# Mutating a nanobody against YbaQ

The binder covers a surface of YbaQ, a putative bacterial transcriptional regulator, formed by an N-terminal loop and neighboring helices. The starting nanobody meets this surface with all three of its complementarity-determining regions (CDRs). Every structure and binding effect described here is computed, not measured.

Target sequence: MSETDTRVSHPGLILKASFMDPLGISINRLARLIHVPPNRISAIVNGKRAITADTALRLERFFGIAAKNWMHLQADYDLDVERRESWLKIAASITPGNKKA

Starting nanobody: QVQLVESGGGSVQAGGSLRLSCAASGQTSRLLMMGWFRQAPGKEREGVAALLPLSGYTYYADSVKGRFTVSLDNAKNTVYLQMNSLKPEDTALYYCAASYRYNSNALNPNVYSYWGQGTQVTVSA

Modelled complex:
Amino acid sequence: MSETDTRVSHPGLILKASFMDPLGISINRLARLIHVPPNRISAIVNGKRAITADTALRLERFFGIAAKNWMHLQADYDLDVERRESWLKIAASITPGNKKA
Amino acid sequence: QVQLVESGGGSVQAGGSLRLSCAASGQTSRLLMMGWFRQAPGKEREGVAALLPLSGYTYYADSVKGRFTVSLDNAKNTVYLQMNSLKPEDTALYYCAASYRYNSNALNPNVYSYWGQGTQVTVSA
């Protein structure tokens, strides 16, 4: 098993592979169609930028997939990254509020 | 929690067809990936076909492209694998799998959290 094989993938990969590529829609064309800068789309599909609520609503209008699905995908990714990078430190520094001494 | 139950396995001569079904029950909303995997005796479990319910996008192993088709019936929460032009090397125990998490390696069994018990497919020469 590779360590990277079980990670949550950035939702930009879904946008690229499942929506843009099958329809033949380029980064530049999608950016024009949803009225955002092309570098926003480029950064999202390369996993360097989050899908924000503003972008999610534009993607909902254009592709028809509810914006909350984009937001859930992004939240899952963000939590997966942060848990892998910070969980041990976070858990060590915070006492659970539902414990009694 | 989702439960997965495969059916439709059996014995068939080379060149024949079978359709496998995977009925999903329990918490089926928000499943992000569903897939078919197979394991022949003495070999590792390998990805056969998968789909993303949100987009309908599908993945196929090179060895089955053009012969197998994966599909989803949302009303029945059932994933199908239509297997045509079957070969003896398709003989295996076929498993249905699902995940609530997205991973771009959809044919990698390690990214799936929920598994059925399997259905046997045997293709005789």

Residues are numbered sequentially along each chain, without an antibody numbering scheme.

## A to L at position 106

Grafting A to L at position 106 onto the starting design leaves its predicted grip about the same. Neither side chain makes steady contact from this CDR3 position, which may explain the tolerance. The starting design is kept.

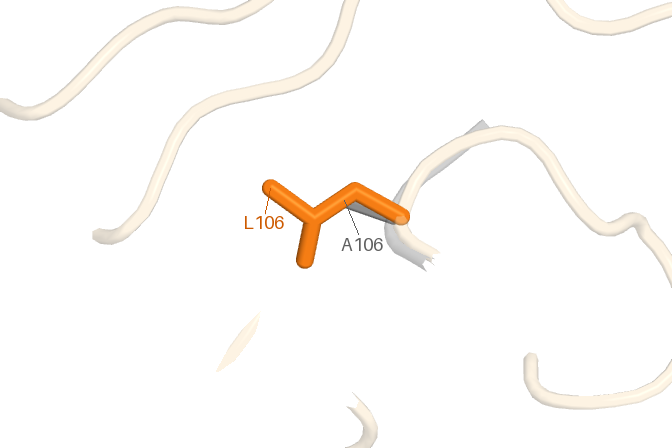
Position 106 changes from A (old, gray) to L (new, orange), with no target residue (blue in close-ups) near enough to draw. Throughout, dashed lines are the polar contacts of just the one model drawn; the discussion ignores those that don't recur across predictions.

## S to T at position 104

S to T at position 104 appears to impair predicted binding. Serine hydrogen-bonds to target S9 through both backbone and side chain. Threonine keeps the hydroxyl but yields no reliable pose, perhaps because its methyl branch crowds the backbone.

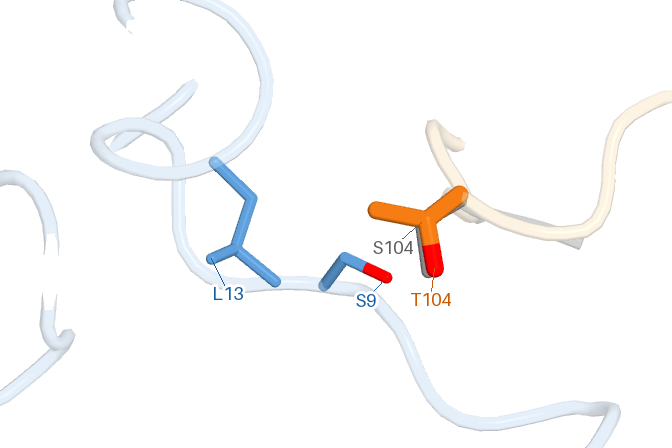
S to T at position 104, beside target S9 and L13.

## N to Q at position 103

With N to Q at position 103, the binder is predicted to underperform the starting design. Asparagine hydrogen-bonds to the backbone of target D5 and R7. Glutamine's extra carbon may misplace the amide, though the complex is too uncertain to tell.

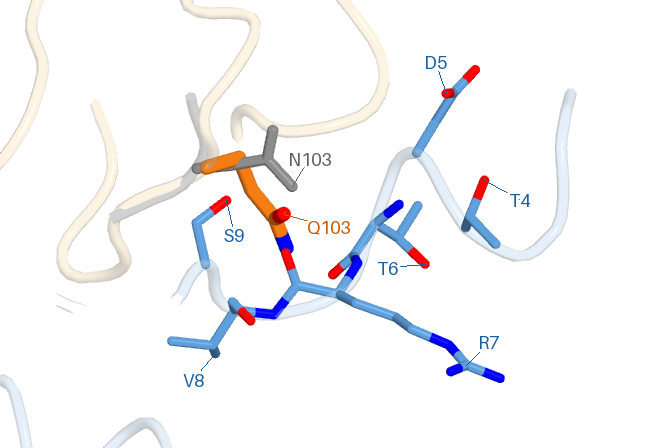
N to Q at position 103, overlaid on the earlier pose near target D5 through S9.

## S to F at 55, Y to I at 102, N to F at 103, A to L at 106

Against the starting design, this four-mutation variant wins by a wide margin on predicted affinity and becomes the best design so far. In CDR2, S55 touched only target F19, whereas F55 reaches a hydrophobic patch of I14, F19, W70 and L73.

In CDR3, I102 keeps the backbone hydrogen bond to target S9 and rests against I14 and L73, where tyrosine lay against S9, L13 and I14. F103 trades hydrogen bonds for packing along target T6, R7 and V8, while L106 still has no steady partner. The pose shifts, and binder S104 and N105 gain hydrogen bonds to the backbone of target R7 and S2, respectively. This variant alone cannot apportion the credit.

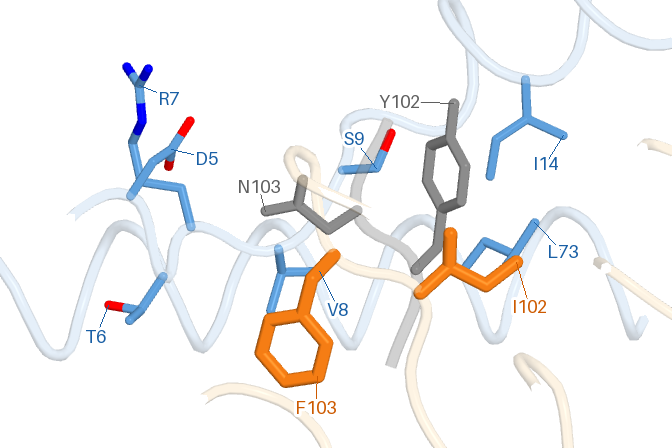
Y to I at position 102 and N to F at position 103, with target D5 through S9, I14 and L73.

## F to N at position 103

Introducing F to N at position 103 is expected to lower binding sharply. This reversal removes the ring lying along target T6, R7 and V8, and no dependable pose remains. The ring's packing therefore seems important to the shifted arrangement.

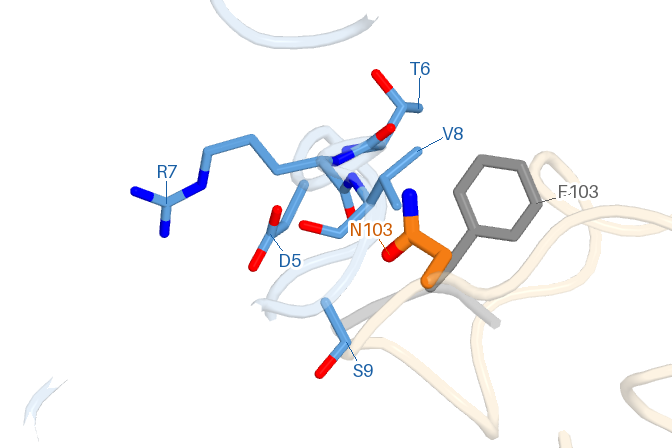
F to N at position 103, overlaid on the earlier pose near target D5 through S9.

## L to Q at position 54

For modelled binding, L to Q at position 54 is harmful. Leucine in CDR2 rests against target N69, while glutamine only grazes I65 and N69. Although N69 is polar, a nonpolar neighbor seems to fit it better.

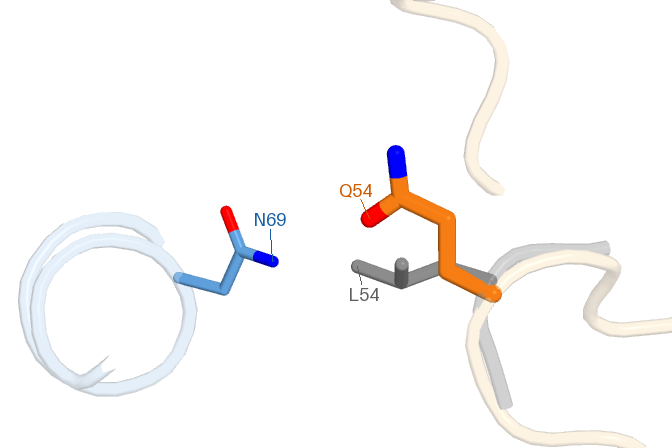
L to Q at position 54, beside target N69.

## Y to W at 57, Y to R at 100, I to N at 102, N to Y at 108

Grafting these four mutations onto the best design so far greatly loosens its predicted grip. Beforehand, Y57 lies against target A17 and S18, Y100 brushes D76, I102 contacts I14 and L73, and N108 hydrogen-bonds to the backbone of E3 and D5. The variant has no reliable pose. A polar residue at 102 could suit its hydrophobic neighbors poorly, but no cause is isolated.

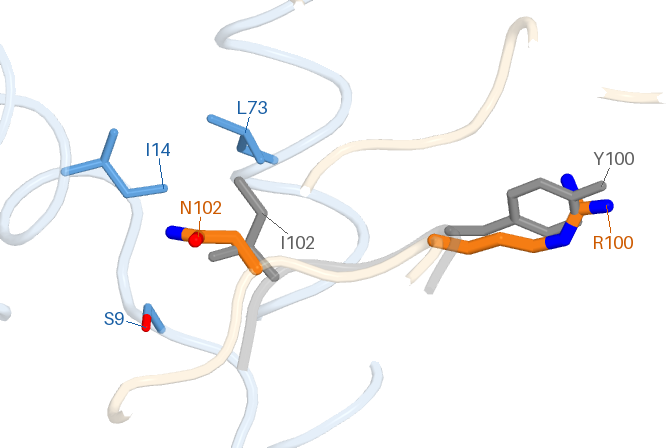
I to N at position 102 and Y to R at position 100, with target S9, I14 and L73.

## L to M at 54, F to Y at 55, S to P at 104, N to L at 105

Together, these mutations appear to impair predicted binding severely, and the binder cannot be placed with confidence. Proline lacks the backbone NH and hydroxyl that S104 can offer target R7, and leucine cannot replace N105's hydrogen bond to S2. Tyrosine brings a hydroxyl to the hydrophobic patch, and methionine alters the side chain facing N69. Any of these could contribute.

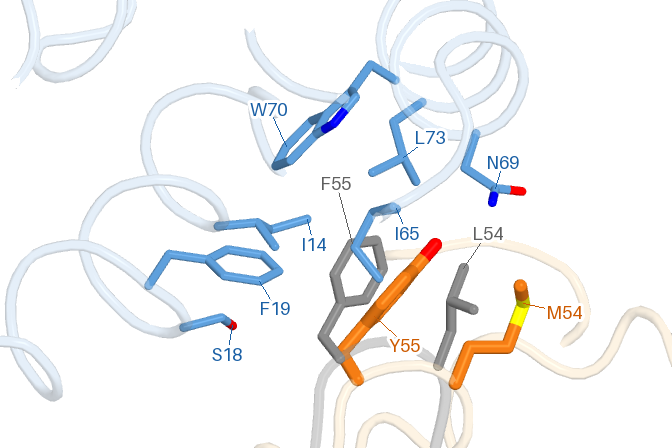
F to Y at position 55 and L to M at position 54, overlaid on the earlier pose near target I14, F19, N69, W70 and L73.

## R to Y at position 101

With R to Y at position 101, the binder falls far below the best design so far in predicted binding. Both side chains lie against target D76, but only arginine complements its negative charge. Elsewhere, binder F55 loses target W70, and binder N105 and N108 lose hydrogen bonds to S2 and E3.

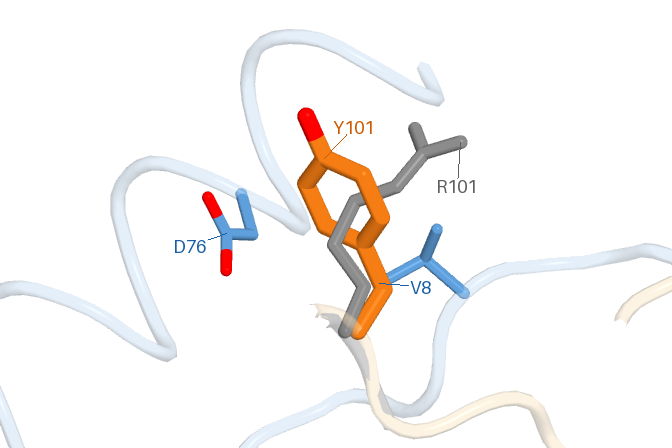
R to Y at position 101, beside target V8 and D76.

## R to H at position 101

Against the best design so far, the R to H variant at position 101 loses heavily on predicted affinity. Its pose is uncertain. Histidine is shorter than arginine and mostly neutral, so both replacements suggest that a long, positive side chain suits target D76.

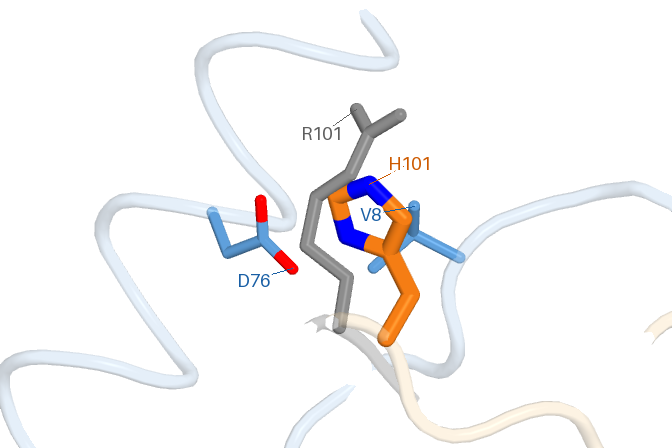
R to H at position 101, beside target V8 and D76.

## F to S at 55, Y to R at 57, I to Y at 102, F to N at 103

Introducing these four mutations is expected to lower binding steeply. Three restore starting residues, and the fourth replaces the ring beside target A17 and S18. No trustworthy pose emerges. The reversal at 103 is already costly alone, so the other effects cannot be separated.

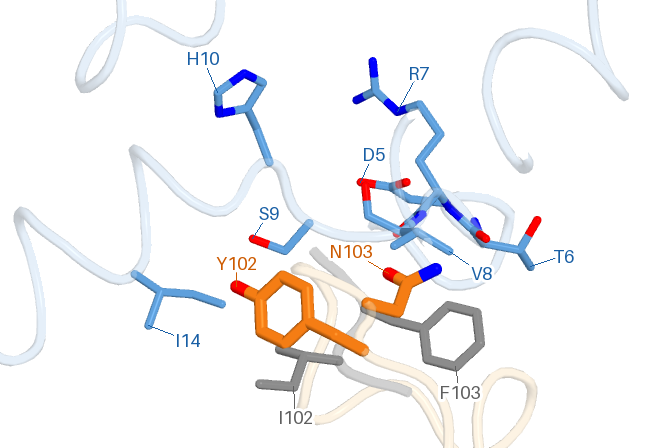
I to Y at position 102 and F to N at position 103, overlaid on the earlier pose near target D5 through H10 and I14.

## I to F at position 102

For computed binding, I to F at position 102 is very harmful. The backbone bond to target S9 survives, but the ring leaves L73 and lies against S9, L13 and I14, as the starting tyrosine did. Despite some new contacts elsewhere, binder S104 loses both hydrogen bonds to target R7, suggesting that the bulkier residue displaces CDR3.

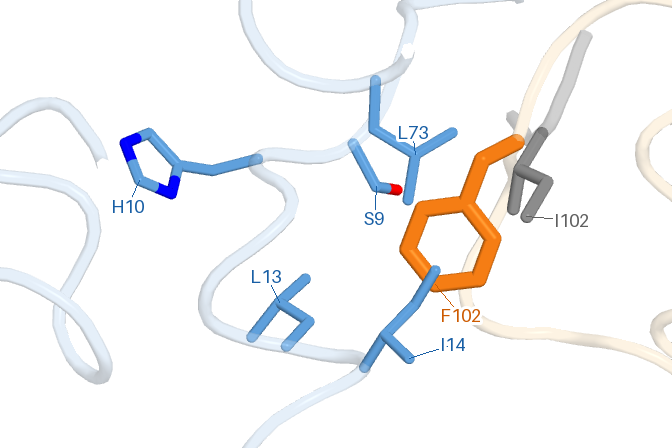
I to F at position 102, with target S9, H10, L13, I14 and L73.

## F to L at position 55

Grafting F to L at position 55 onto the best design so far markedly loosens its predicted grip and leaves the pose unresolved. Leucine is hydrophobic too, but may be too small to span target I14, F19, W70 and L73.

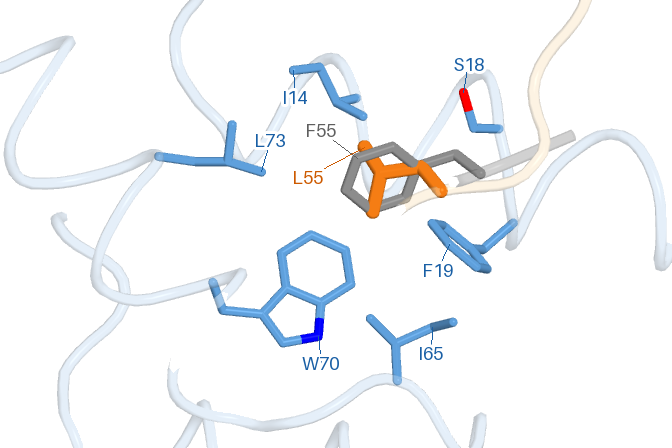
F to L at position 55, with target I14, F19, W70 and L73.

## F to I at position 55

F to I at position 55 appears to impair modelled binding greatly, again without a reliable pose. With two aliphatic replacements faring poorly, the patch probably favors phenylalanine's broad, flat ring.

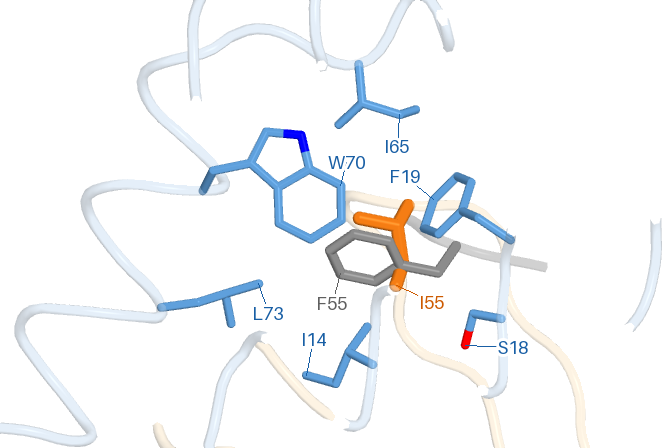
F to I at position 55, with target I14, F19, W70 and L73.

## L to I at position 54

With L to I at position 54, the binder is predicted to outperform the best design so far, and takes its place. Isoleucine still rests against target N69, while contact with target I14 passes from binder I102 to L52. These small changes do not clearly explain the gain.

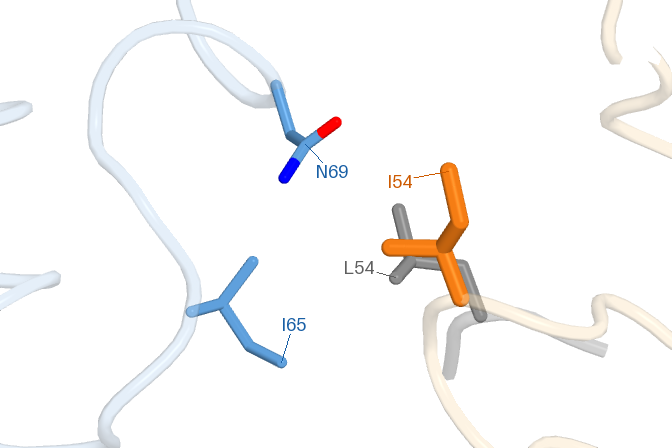
L to I at position 54, beside target I65 and N69.

## S to N at position 104

Against the best design so far, now carrying I54, the S to N variant at position 104 wins on predicted affinity and is kept. Asparagine retains the backbone-to-backbone bond with target R7, gives up serine's side-chain bond, and reaches M1. It may gain by extending further without threonine's branch next to the backbone, although threonine was tried before the pose shifted.

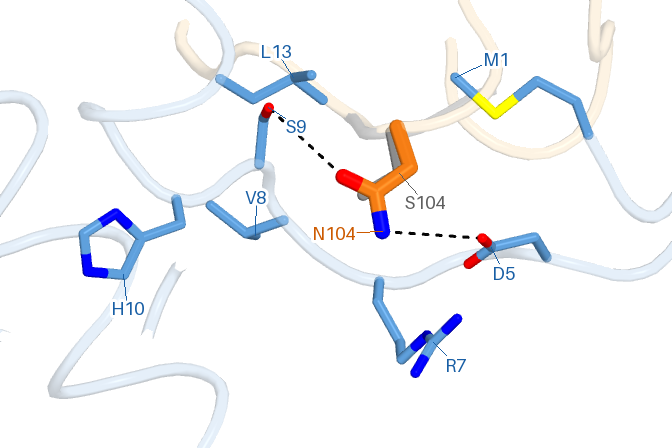
S to N at position 104, with target M1, R7, V8 and S9.

## What the target wants from a binder

This last variant is the best overall, with a confidently modelled interface and far better predicted binding than the start. It carries the mutations I54, F55, I102, F103, N104 and L106.

Final nanobody: QVQLVESGGGSVQAGGSLRLSCAASGQTSRLLMMGWFRQAPGKEREGVAALLPIFGYTYYADSVKGRFTVSLDNAKNTVYLQMNSLKPEDTALYYCAASYRIFNNLLNPNVYSYWGQGTQVTVSA

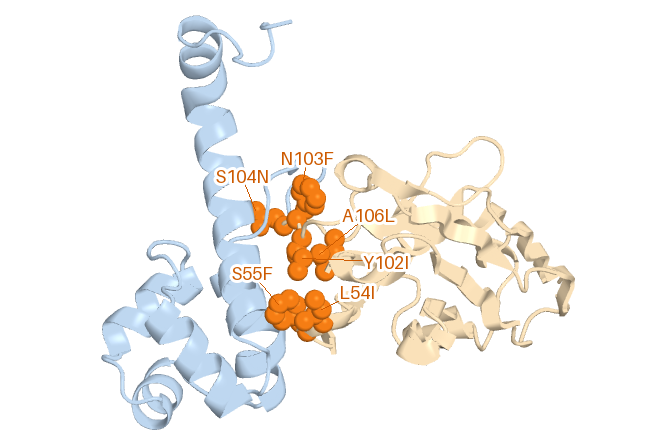
The final complex, with the target pale blue, the binder pale orange and mutated side chains as orange spheres.

In CDR2, the predictions favor phenylalanine at 55, which finally contacts target I14, F19, I65, W70 and L73, and nonpolar isoleucine at 54 against N69.

In CDR3, they favor arginine at 101 beside target D76, compact isoleucine at 102 against L73, phenylalanine at 103 along T6 to V8, and asparagine at 104 near M1. Hydrogen bonds from binder positions 102, 104, 105 and 108 hold the backbone of the target's N-terminal loop, while position 106 seems to matter little.

The predictions argue against aliphatic replacements at 55, glutamine at 54, neutral rings at 101, a bulky ring at 102, giving up the ring at 103, and threonine at 104.